Residue swaps in a nanobody directed at an excisionase family DNA-binding protein from Actinomycetes

Trp28 is the most distinctive residue of the site considered here. It sits on a helical face of the target, an excisionase family DNA-binding protein from Actinomycetes, with Leu18, Trp54, Leu55 and Leu59 as greasy neighbors. Charged residues, among them Arg48, Glu52, Arg58 and Asp60, border this patch, and a loop runs through Gly19, Val20 and Pro21. Such a surface offers both oily contact and polar partners. The binder was a nanobody (VHH), whose three variable loops are called CDR1, CDR2 and CDR3. Residues were numbered sequentially along each chain as shown. All structures and binding outcomes below were computed from models, and none has been tested by experiment.

Target sequence: MSDDIERLLTISDLSTMLGVPVDTLYGWRHRGEGPQGYRIGRHVRYRRAAVETWLAGRLDVRGG

Starting binder sequence: EVQLVESGGGLVQPGGSLRLSCAASDYTPAQNLMGWYRQAPGKGREFVAAILSGGLTLYADSVKGRFTISRDNSKNTVYLQMNSLRAEDTAVYYCAAFRIWNVDVRYWGQGTQVTVSS

Co-folded model of the target and the binder:
């Protein structure tokens, strides 16, 4: 288990970071899209690395 | 229709600095992300940096710590501050814009040449 001080992101945090509405993020989750998130009780949380990995795929980081 | 106009390229000595600008028309910062790619002669296009309207940034490892991407949402303009430039940074730099909500839409500028040479 990592002992680093990584704070998990809320869906509101993600909305702010990505510049998309919270309802859009929930829609993505319903369709199996968007960054990989975790359920913790009634809440959804995200690791920053998962958001970055997902974003890199959207940016086509490998290039063509 | 999004149109992207790059500027700021040029010839610079190794260790020097340049600042690239990319102005976007009809681009809403809340719905899009912008970034920079580059292509050296005979090479494929590679990712350099990106910034989301919410301020999250992502950098290629090769430029991390030397390049800084920023944006001015009031002007729909994105900047790439390039410091400690090296010969291997020589390339045509392309501004790109994506609508993350509409993943198949991608816009490119015409590119601006950056040449790092003695």
């Amino acid at each position: 288990m990592s002992d680093d001080i990584e704070r998990l992101l809320t869906i509101s945090d993600l909305s702010t970071m990505l510049g998309v509405p919270v309802d859009t993020l929930y829609g993505w989750r319903h369709r199996g899209e968007g960054p990989q998130g975790y359920r913790i009780g009634r809440h959804v949380r995200y690791r920053r690395a998962a958001v970055e990995t997902w974003l890199a795929g959207r940016l086509d980081v490998r290039g063509g | 229709e999004v149109q992207l106009v790059e500027s700021g390229g040029g010839l610079v000595q190794p260790g020097g600095s340049l600042r690239l600008s990319c102005a976007a028309s009809d681009y809403t910062p809340a719905q899009n992300l912008m970034g920079w790619y580059r292509q050296a002669p005979g090479k494929g296009r590679e990712f350099v940096a990106a910034i989301l309207s919410g301020g999250l940034t992502l950098y290629a490892d090769s430029v991390k710590g030397r390049f800084t991407i920023s944006r001015d949402n009031s002007k729909n303009t994105v900047y790439l501050q390039m410091n400690s430039l090296r010969a291997e940074d020589t390339a045509v730099y392309y501004c790109a814009a994506f609508r993350i909500w509409n993943v198949d839409v991608r816009y490119w500028g015409q590119g601006t040449q950056v040449t790092v040479s003695s």

Each round applied one or more swaps to the working design, meaning the best-ranked design so far, and was compared with it. The starting binder had no dependable modeled placement on the target, so its contacts could not be read.

1. The first round combined A30R in CDR1 with F98G, W101R and V103M in CDR3. What the old residues touched was unknown. Binding affinity for the A30R/F98G/W101R/V103M variant was predicted to hold about steady, and the starting binder remained the working design. The variant had no trustworthy placement either, so the contacts offered no explanation. Chemically, the set added two positive charges and removed two aromatic rings.

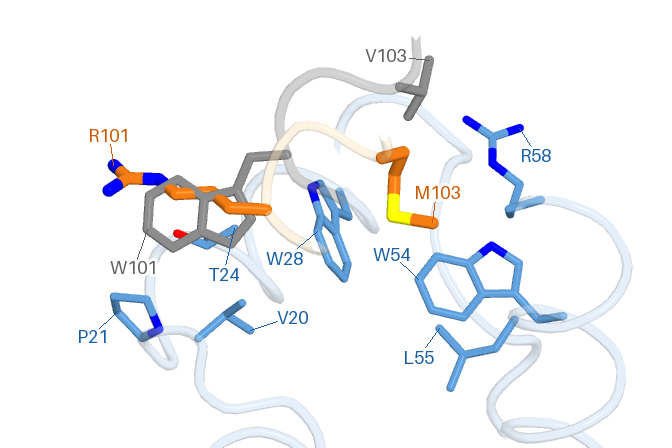
Close-up of W101R and V103M near target residues Val20, Pro21, Thr24, Trp28, Trp54, Leu55 and Arg58, with old side chains gray, new ones orange and target residues blue. Only one of the repeated predictions is pictured each time, with dashes for its possible hydrogen bonds; the description keeps to bonds found in a majority of the models.

2. Four swaps were made together: G54S and L58V in CDR2, and W101R and V103I in CDR3. The old contacts were again unreadable. Engagement of the target by this variant was predicted to intensify, and it became the working design. A confident placement now appeared. The Ser54 side chain hydrogen-bonded to the backbone of Met17, Val58 lay against Leu55, Arg101 rested on Val20 and hydrogen-bonded to Thr24, and Ile103 met Arg58 and Leu59. A mix of oily and polar contacts plausibly suited this mixed surface, but the four contributions cannot be separated.

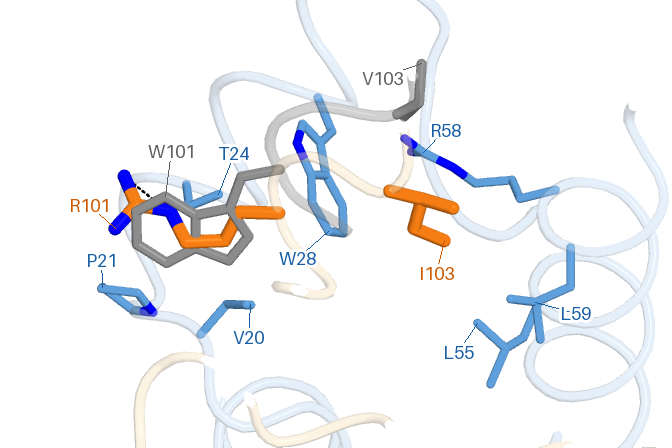
Close-up of W101R and V103I near target residues Val20, Pro21, Thr24, Trp28, Leu55, Arg58 and Leu59.

3. Q31F was made alone in CDR1, where Gln31 had no steady contact with the target. The Q31F variant was predicted to bind about as well as the working design, which was kept. Phe31 found no steady partner either. Elsewhere, the binder's Asn32 gained a hydrogen bond to the backbone of Gly19 and Arg101 reached Pro21, while Ile100 lost Leu55. These small exchanges may have offset one another.

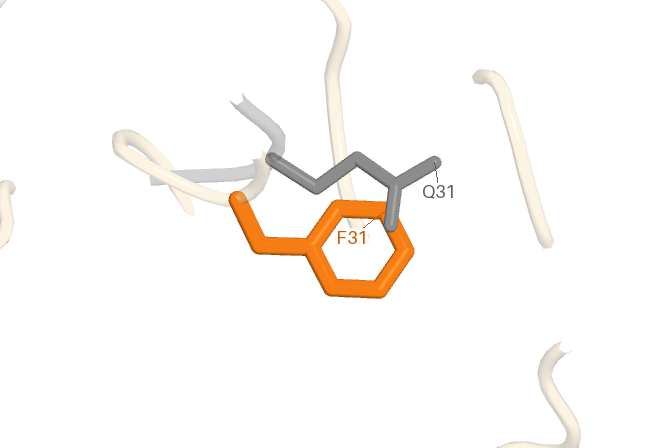
Close-up of Q31F, with no target residue close enough to be drawn.

4. This round joined L52N in CDR2 to F98H, I100V and R106L in CDR3. In the working design, Leu52 pressed on Leu18, Phe98 on Leu59, and Ile100 on both Leu18 and Leu55, while Arg106 only grazed Gly63. With all four swaps, binding was expected to fall far below that of the working design, which was retained. The variant lost its dependable placement, so no new contacts could be assigned. Polar asparagine is a poor replacement for leucine against an oily patch, which may have contributed, but no single swap can be blamed.

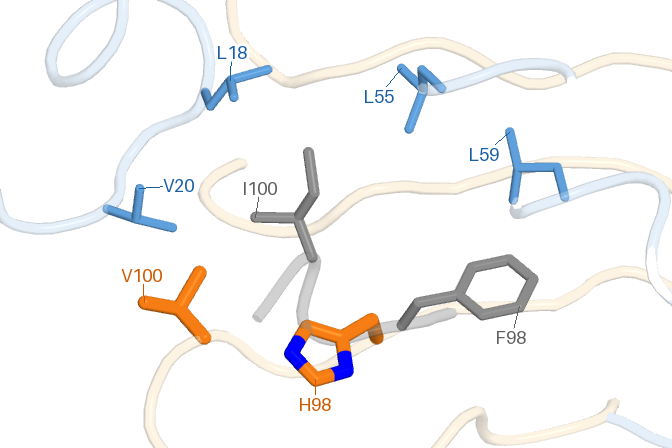
Close-up of I100V and F98H, with the variant laid onto the earlier design's pose, near target residues Leu18, Val20, Leu55 and Leu59.

5. F98G and N102Y were paired in CDR3. Phe98 had covered Leu59, whereas Asn102 had no steady contact. Binding affinity for the F98G/N102Y variant was predicted to improve, and it became the working design. Gly98 made no steady contact, and Tyr102 formed a hydrogen bond to Arg62 through its backbone, not its ring. Two framework residues of the binder gained ground: Tyr37 on Leu59, and Phe47 on Ala56, with a backbone hydrogen bond to Asp60. Removing the bulky Phe98 may have helped them settle, though the pair was not separated.

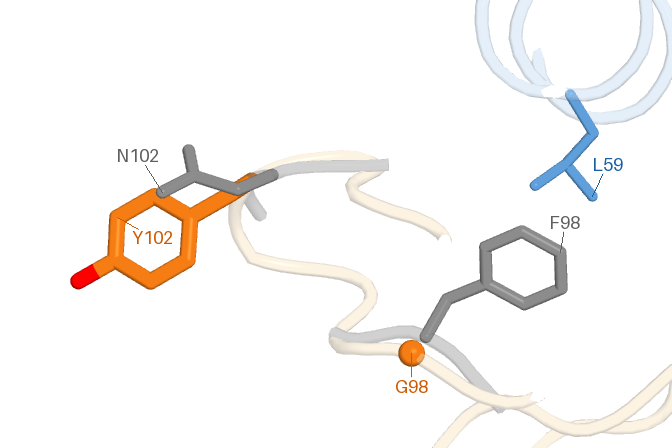
Close-up of N102Y and F98G near target residue Leu59.

6. L56F in CDR2 was combined with R101G in CDR3. Leu56 had touched Met17; Arg101 had rested on Val20 and hydrogen-bonded to Thr24. Engagement of the target by the L56F/R101G variant was predicted to wane, and the working design stayed in place. Phe56 spread over Met17, Arg48, Glu52 and Leu55, but Gly101 merely brushed Trp28. The placement shifted, with Leu33 gaining Leu55 and Arg58, Tyr37 trading its hydrogen bond to the Leu59 backbone for one to that of Ala56 and leaving Gly63, and Phe47 losing Leu59. Glycine has no side chain to replace arginine's contacts, a likely cost, though the joint test does not prove it.

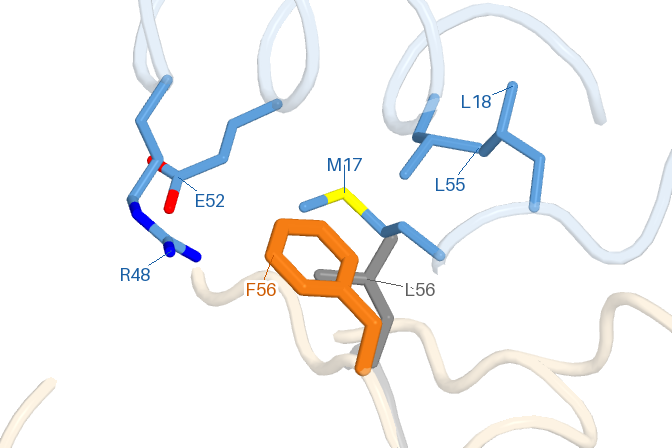
Close-up of L56F near target residues Met17, Leu18, Arg48, Glu52 and Leu55.

7. I100H was a single swap in CDR3, at a residue that had lain against Leu55. The I100H variant was predicted to bind better than the working design and replaced it. His100 itself had no steady contact. Instead, the Asn32 side chain gained a hydrogen bond to the backbone of Leu18 and Asp104 formed a salt bridge with Arg58, while Arg101 lost Val20. The new polar contacts may have outweighed the lost oily ones.

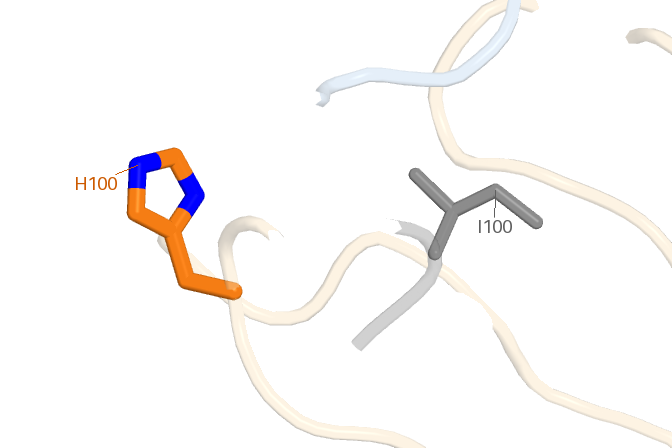
Close-up of I100H, with the old binder laid onto the new pose and no target residue close enough to be drawn.

8. Four swaps came together: N32V in CDR1, A50M and L52N in CDR2, and R101L in CDR3. Asn32 had hydrogen-bonded to the backbone of Leu18, Ala50 had only skimmed Leu59, Leu52 had sat against Leu18 and Leu55, and Arg101 had covered Pro21. Once these swaps were considered, binding was expected to decrease greatly relative to the working design, which was kept. No reliable placement remained. Valine cannot replace asparagine's side-chain hydrogen bond, one plausible loss among several.

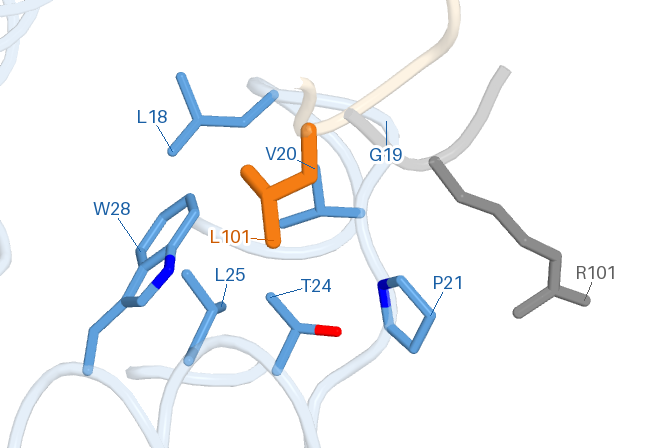
Close-up of R101L, with the variant laid onto the earlier design's pose, near target residues Leu18, Gly19, Val20, Pro21, Thr24, Leu25 and Trp28.

9. S53R was tested alone in CDR2, where Ser53 had no steady contact with the target. Binding affinity for the S53R variant was predicted to improve, and it became the working design. Arg53 also lacked a steady contact, and the framework lost two: Tyr37 on Leu59 and Phe47 on Ala56. The modeled contacts therefore do not explain the gain.

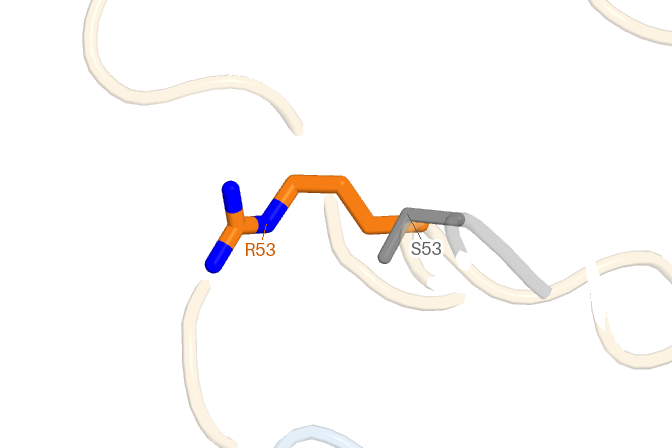
Close-up of S53R, with no target residue close enough to be drawn.

10. L52W and L56K were made together in CDR2. Leu52 had been lodged against Leu18 and Leu55, and Leu56 against Met17, Glu52 and Leu55. Engagement of the target by the L52W/L56K variant was predicted to wane severely, and the working design was unchanged. Its placement was no longer dependable. Tryptophan is much larger than leucine, and lysine brings a charge to a largely oily contact; either could have hurt.

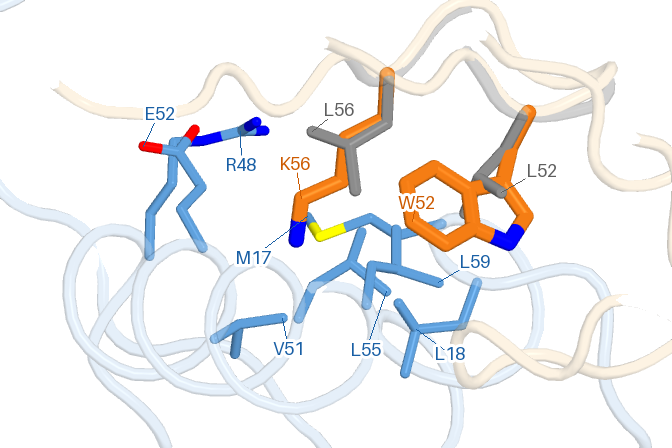
Close-up of L56K and L52W, with the variant laid onto the earlier design's pose, near target residues Met17, Leu18, Arg48, Val51, Glu52, Leu55 and Leu59.

11. S54Y in CDR2 accompanied R101W in CDR3. Ser54 had touched Met17 and hydrogen-bonded to its backbone, and Arg101 had covered Pro21. The S54Y/R101W variant was predicted to bind the target far worse, so the working design was retained. With no trustworthy placement, its contacts could not be read. Both new side chains were bulky aromatics, and crowding is a possible cause, but the two effects were not separated.

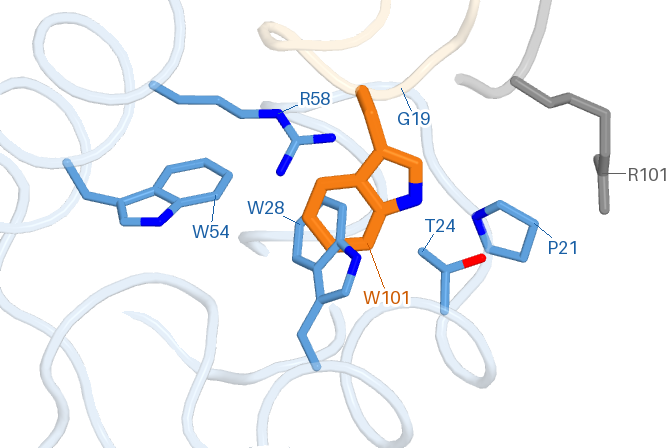
Close-up of R101W, with the variant laid onto the earlier design's pose, near target residues Gly19, Pro21, Thr24, Trp28, Trp54 and Arg58.

12. Q31F in CDR1 was paired with L56F in CDR2. Gln31 had no steady partner, while Leu56 lay on Met17, Glu52 and Leu55. With both swaps, binding was expected to increase relative to the working design, and the variant took its place. Phe31 still made no steady contact. Phe56 kept its predecessor's partners and added Leu18, Arg48 and Val51; Tyr37 regained Leu59, and Phe47 regained Ala56 and a backbone hydrogen bond to Asp60. The broader aromatic surface of Phe56 is a likely contributor, although the pair was not split.

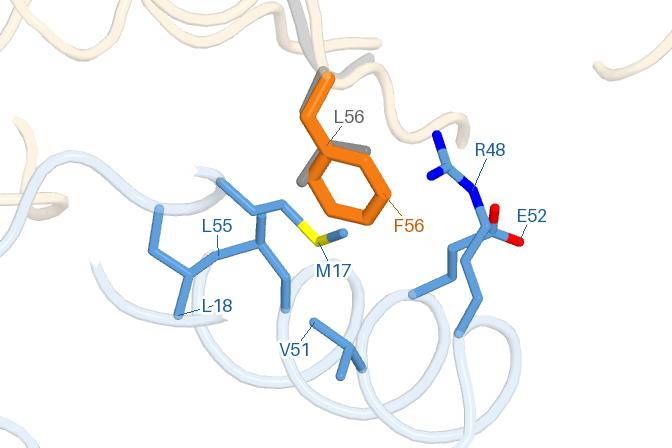
Close-up of L56F near target residues Met17, Leu18, Arg48, Val51, Glu52 and Leu55.

13. N32F was made alone in CDR1. Asn32 had hydrogen-bonded through its side chain to the backbone of Leu18 and lain against Gly19. Binding affinity for the N32F variant was predicted to decline sharply, and the working design was kept. Phe32 did reach Leu18, Val20 and Trp28, but the placement shifted. Leu33 gained Arg58 and Ile103 gained Glu33, while Tyr37 lost its hydrogen bond to the Leu59 backbone and Phe47 lost Asp60. Phenylalanine's side chain cannot hydrogen-bond as asparagine's did, and its added oily contact apparently did not compensate.

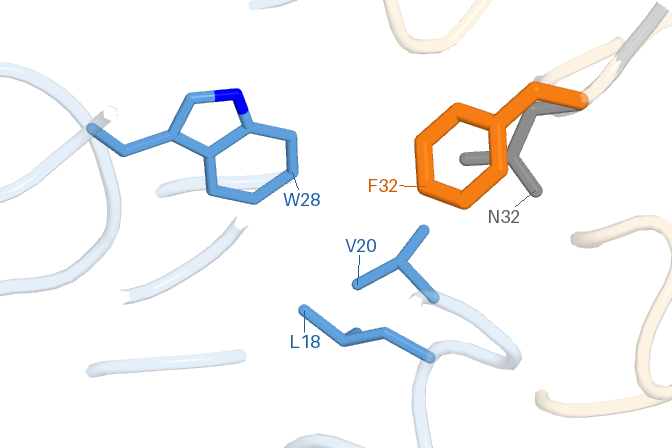
Close-up of N32F, with the old binder laid onto the new pose, near target residues Leu18, Val20 and Trp28.

14. V58A was a single swap in CDR2, where Val58 had touched Glu52 and Leu55. Engagement of the target by the V58A variant was predicted to persist about unchanged, and the working design stayed. Ala58 kept Leu55 and exchanged Glu52 for Ala56. A small oily side chain seemingly sufficed here.

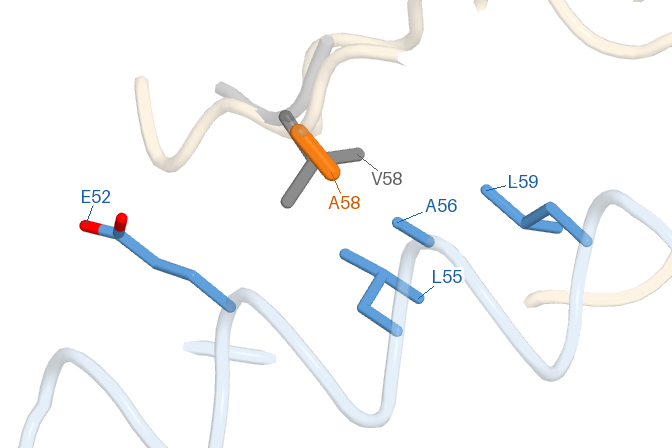
Close-up of V58A near target residues Glu52, Leu55, Ala56 and Leu59.

15. F56L in CDR2 was joined to I103M in CDR3. Phe56 had spanned Met17, Leu18, Arg48, Val51, Glu52 and Leu55; Ile103 had met Leu18, Trp28, Trp54 and Arg58. The F56L/I103M variant was predicted to bind far worse than the working design, which was retained. Leu56 kept only Met17 and Glu52. Met103 held Leu18 and Arg58, gained Leu55 and a backbone hydrogen bond to Arg58, but lost both tryptophans, while Val58 gained Ala56. Reduced oily contact at both positions may account for the drop, in unknown shares.

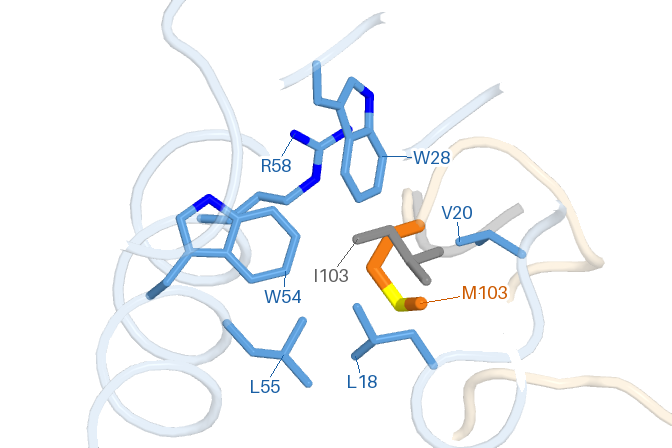
Close-up of I103M near target residues Leu18, Val20, Trp28, Trp54, Leu55 and Arg58.

16. This round combined A50S and L52D in CDR2 with R101S and I103F in CDR3. Ala50 had grazed Leu59, Leu52 had pressed on Leu18 and Leu55, Arg101 had covered Pro21, and Ile103 had met Leu18, Trp28, Trp54 and Arg58. With all four swaps, binding was expected to decrease greatly relative to the working design, which remained. No dependable placement survived. Placing aspartate's negative charge against two leucines was probably unfavorable, but the other swaps may also have contributed.

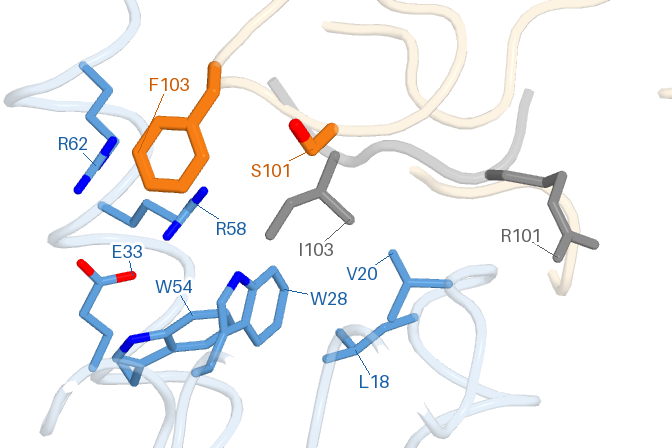
Close-up of I103F and R101S, with the variant laid onto the earlier design's pose, near target residues Leu18, Val20, Trp28, Glu33, Trp54, Arg58 and Arg62.

17. N32Q in CDR1 was paired with V105D in CDR3. Asn32 had hydrogen-bonded to the Leu18 backbone and touched Gly19; Val105 had lightly met Gly63. Binding affinity for the N32Q/V105D variant was predicted to decline sharply, and the working design was kept. Gln32 only skimmed Leu18, and Asp105 had no steady contact. In the shifted placement, Leu33 gained Arg58 and Tyr37 hydrogen-bonded to the backbones of Ala56 and Asp60, but Tyr37 lost the Leu59 backbone and Gly63, and Phe47 lost Leu59. Glutamine's extra length may have disturbed the Asn32 contact, though V105D confounds the test.

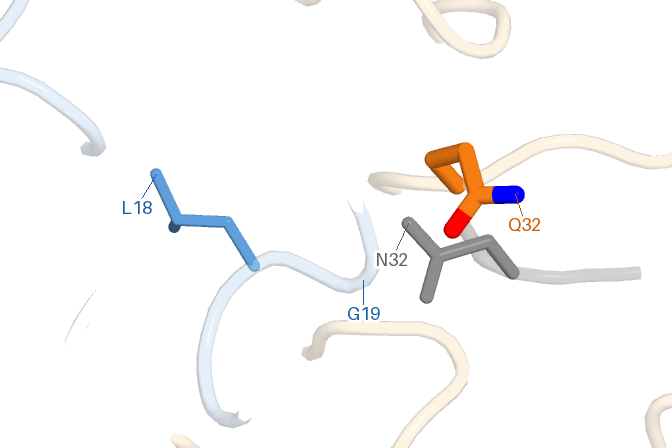
Close-up of N32Q near target residues Leu18 and Gly19.

18. A50Y, L52M and V58A in CDR2 were combined with D104L in CDR3. Ala50 had brushed Leu59, Leu52 had sat on Leu18 and Leu55, Val58 had touched Glu52 and Leu55, and Asp104 had formed a salt bridge with Arg58. Engagement of the target by this variant was predicted to wane severely, and the working design was unchanged. Its placement was not dependable. Leucine cannot form asparate's salt bridge, and tyrosine is far bulkier than alanine; either may have mattered.

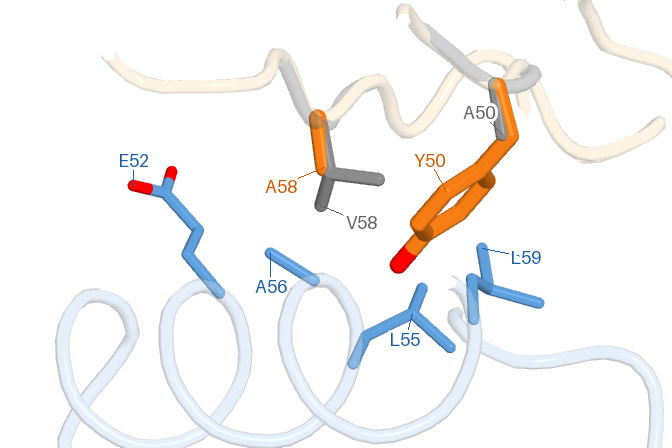
Close-up of V58A and A50Y, with the variant laid onto the earlier design's pose, near target residues Glu52, Leu55, Ala56 and Leu59.

The best design overall was the Q31F/L56F variant from round 12, which carried the swaps accepted before it. It was predicted to bind far better than the starting binder, with a confident modeled interface.

Final binder sequence: EVQLVESGGGLVQPGGSLRLSCAASDYTPAFNLMGWYRQAPGKGREFVAAILRSGFTVYADSVKGRFTISRDNSKNTVYLQMNSLRAEDTAVYYCAAGRHRYIDVRYWGQGTQVTVSS

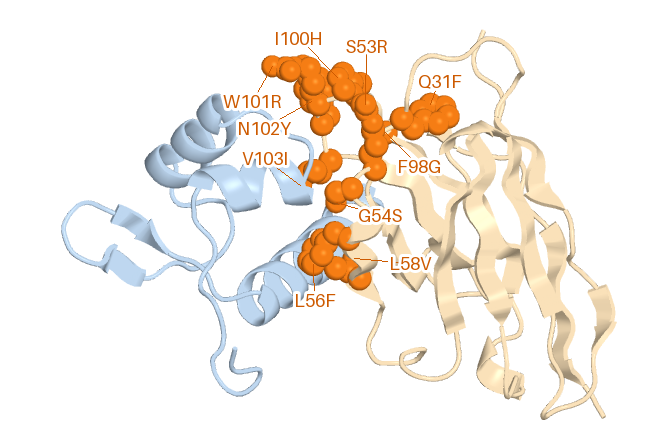
The whole final complex, with the target pale blue, the binder pale orange and the side chains that differ from the start shown as orange spheres.

Taken together, the predictions favor a binder that covers the target's oily helical face while meeting its polar edges precisely. In CDR2, position 52 favors leucine against Leu18 and Leu55: asparagine, tryptophan, aspartate and methionine all accompanied large losses, though always beside other swaps. Position 56 favors a broad phenylalanine, with lysine a poor prospect; position 58 needs only a small oily residue, as valine and alanine ranked level when tested alone. Serine at 54 suits the Met17 backbone, and a bulky tyrosine there is best avoided. In CDR1, asparagine at 32 is the clearest requirement, since phenylalanine alone caused a large predicted loss despite touching more oily residues.

In CDR3, isoleucine at 103 appears to suit Leu18 and the two tryptophans, arginine at 101 the loop at Pro21, and aspartate at 104 the positive charge of Arg58, but none of these was isolated. Framework residues Tyr37, Phe47 and Trp108 complete the interface around Ala56, Leu59, Asp60 and Gly63, and swaps that shift the placement put those contacts at risk. Finally, histidine at 100 and arginine at 53 were each favored alone without steady contacts of their own, so a contact list is not a full account of what the predictions reward.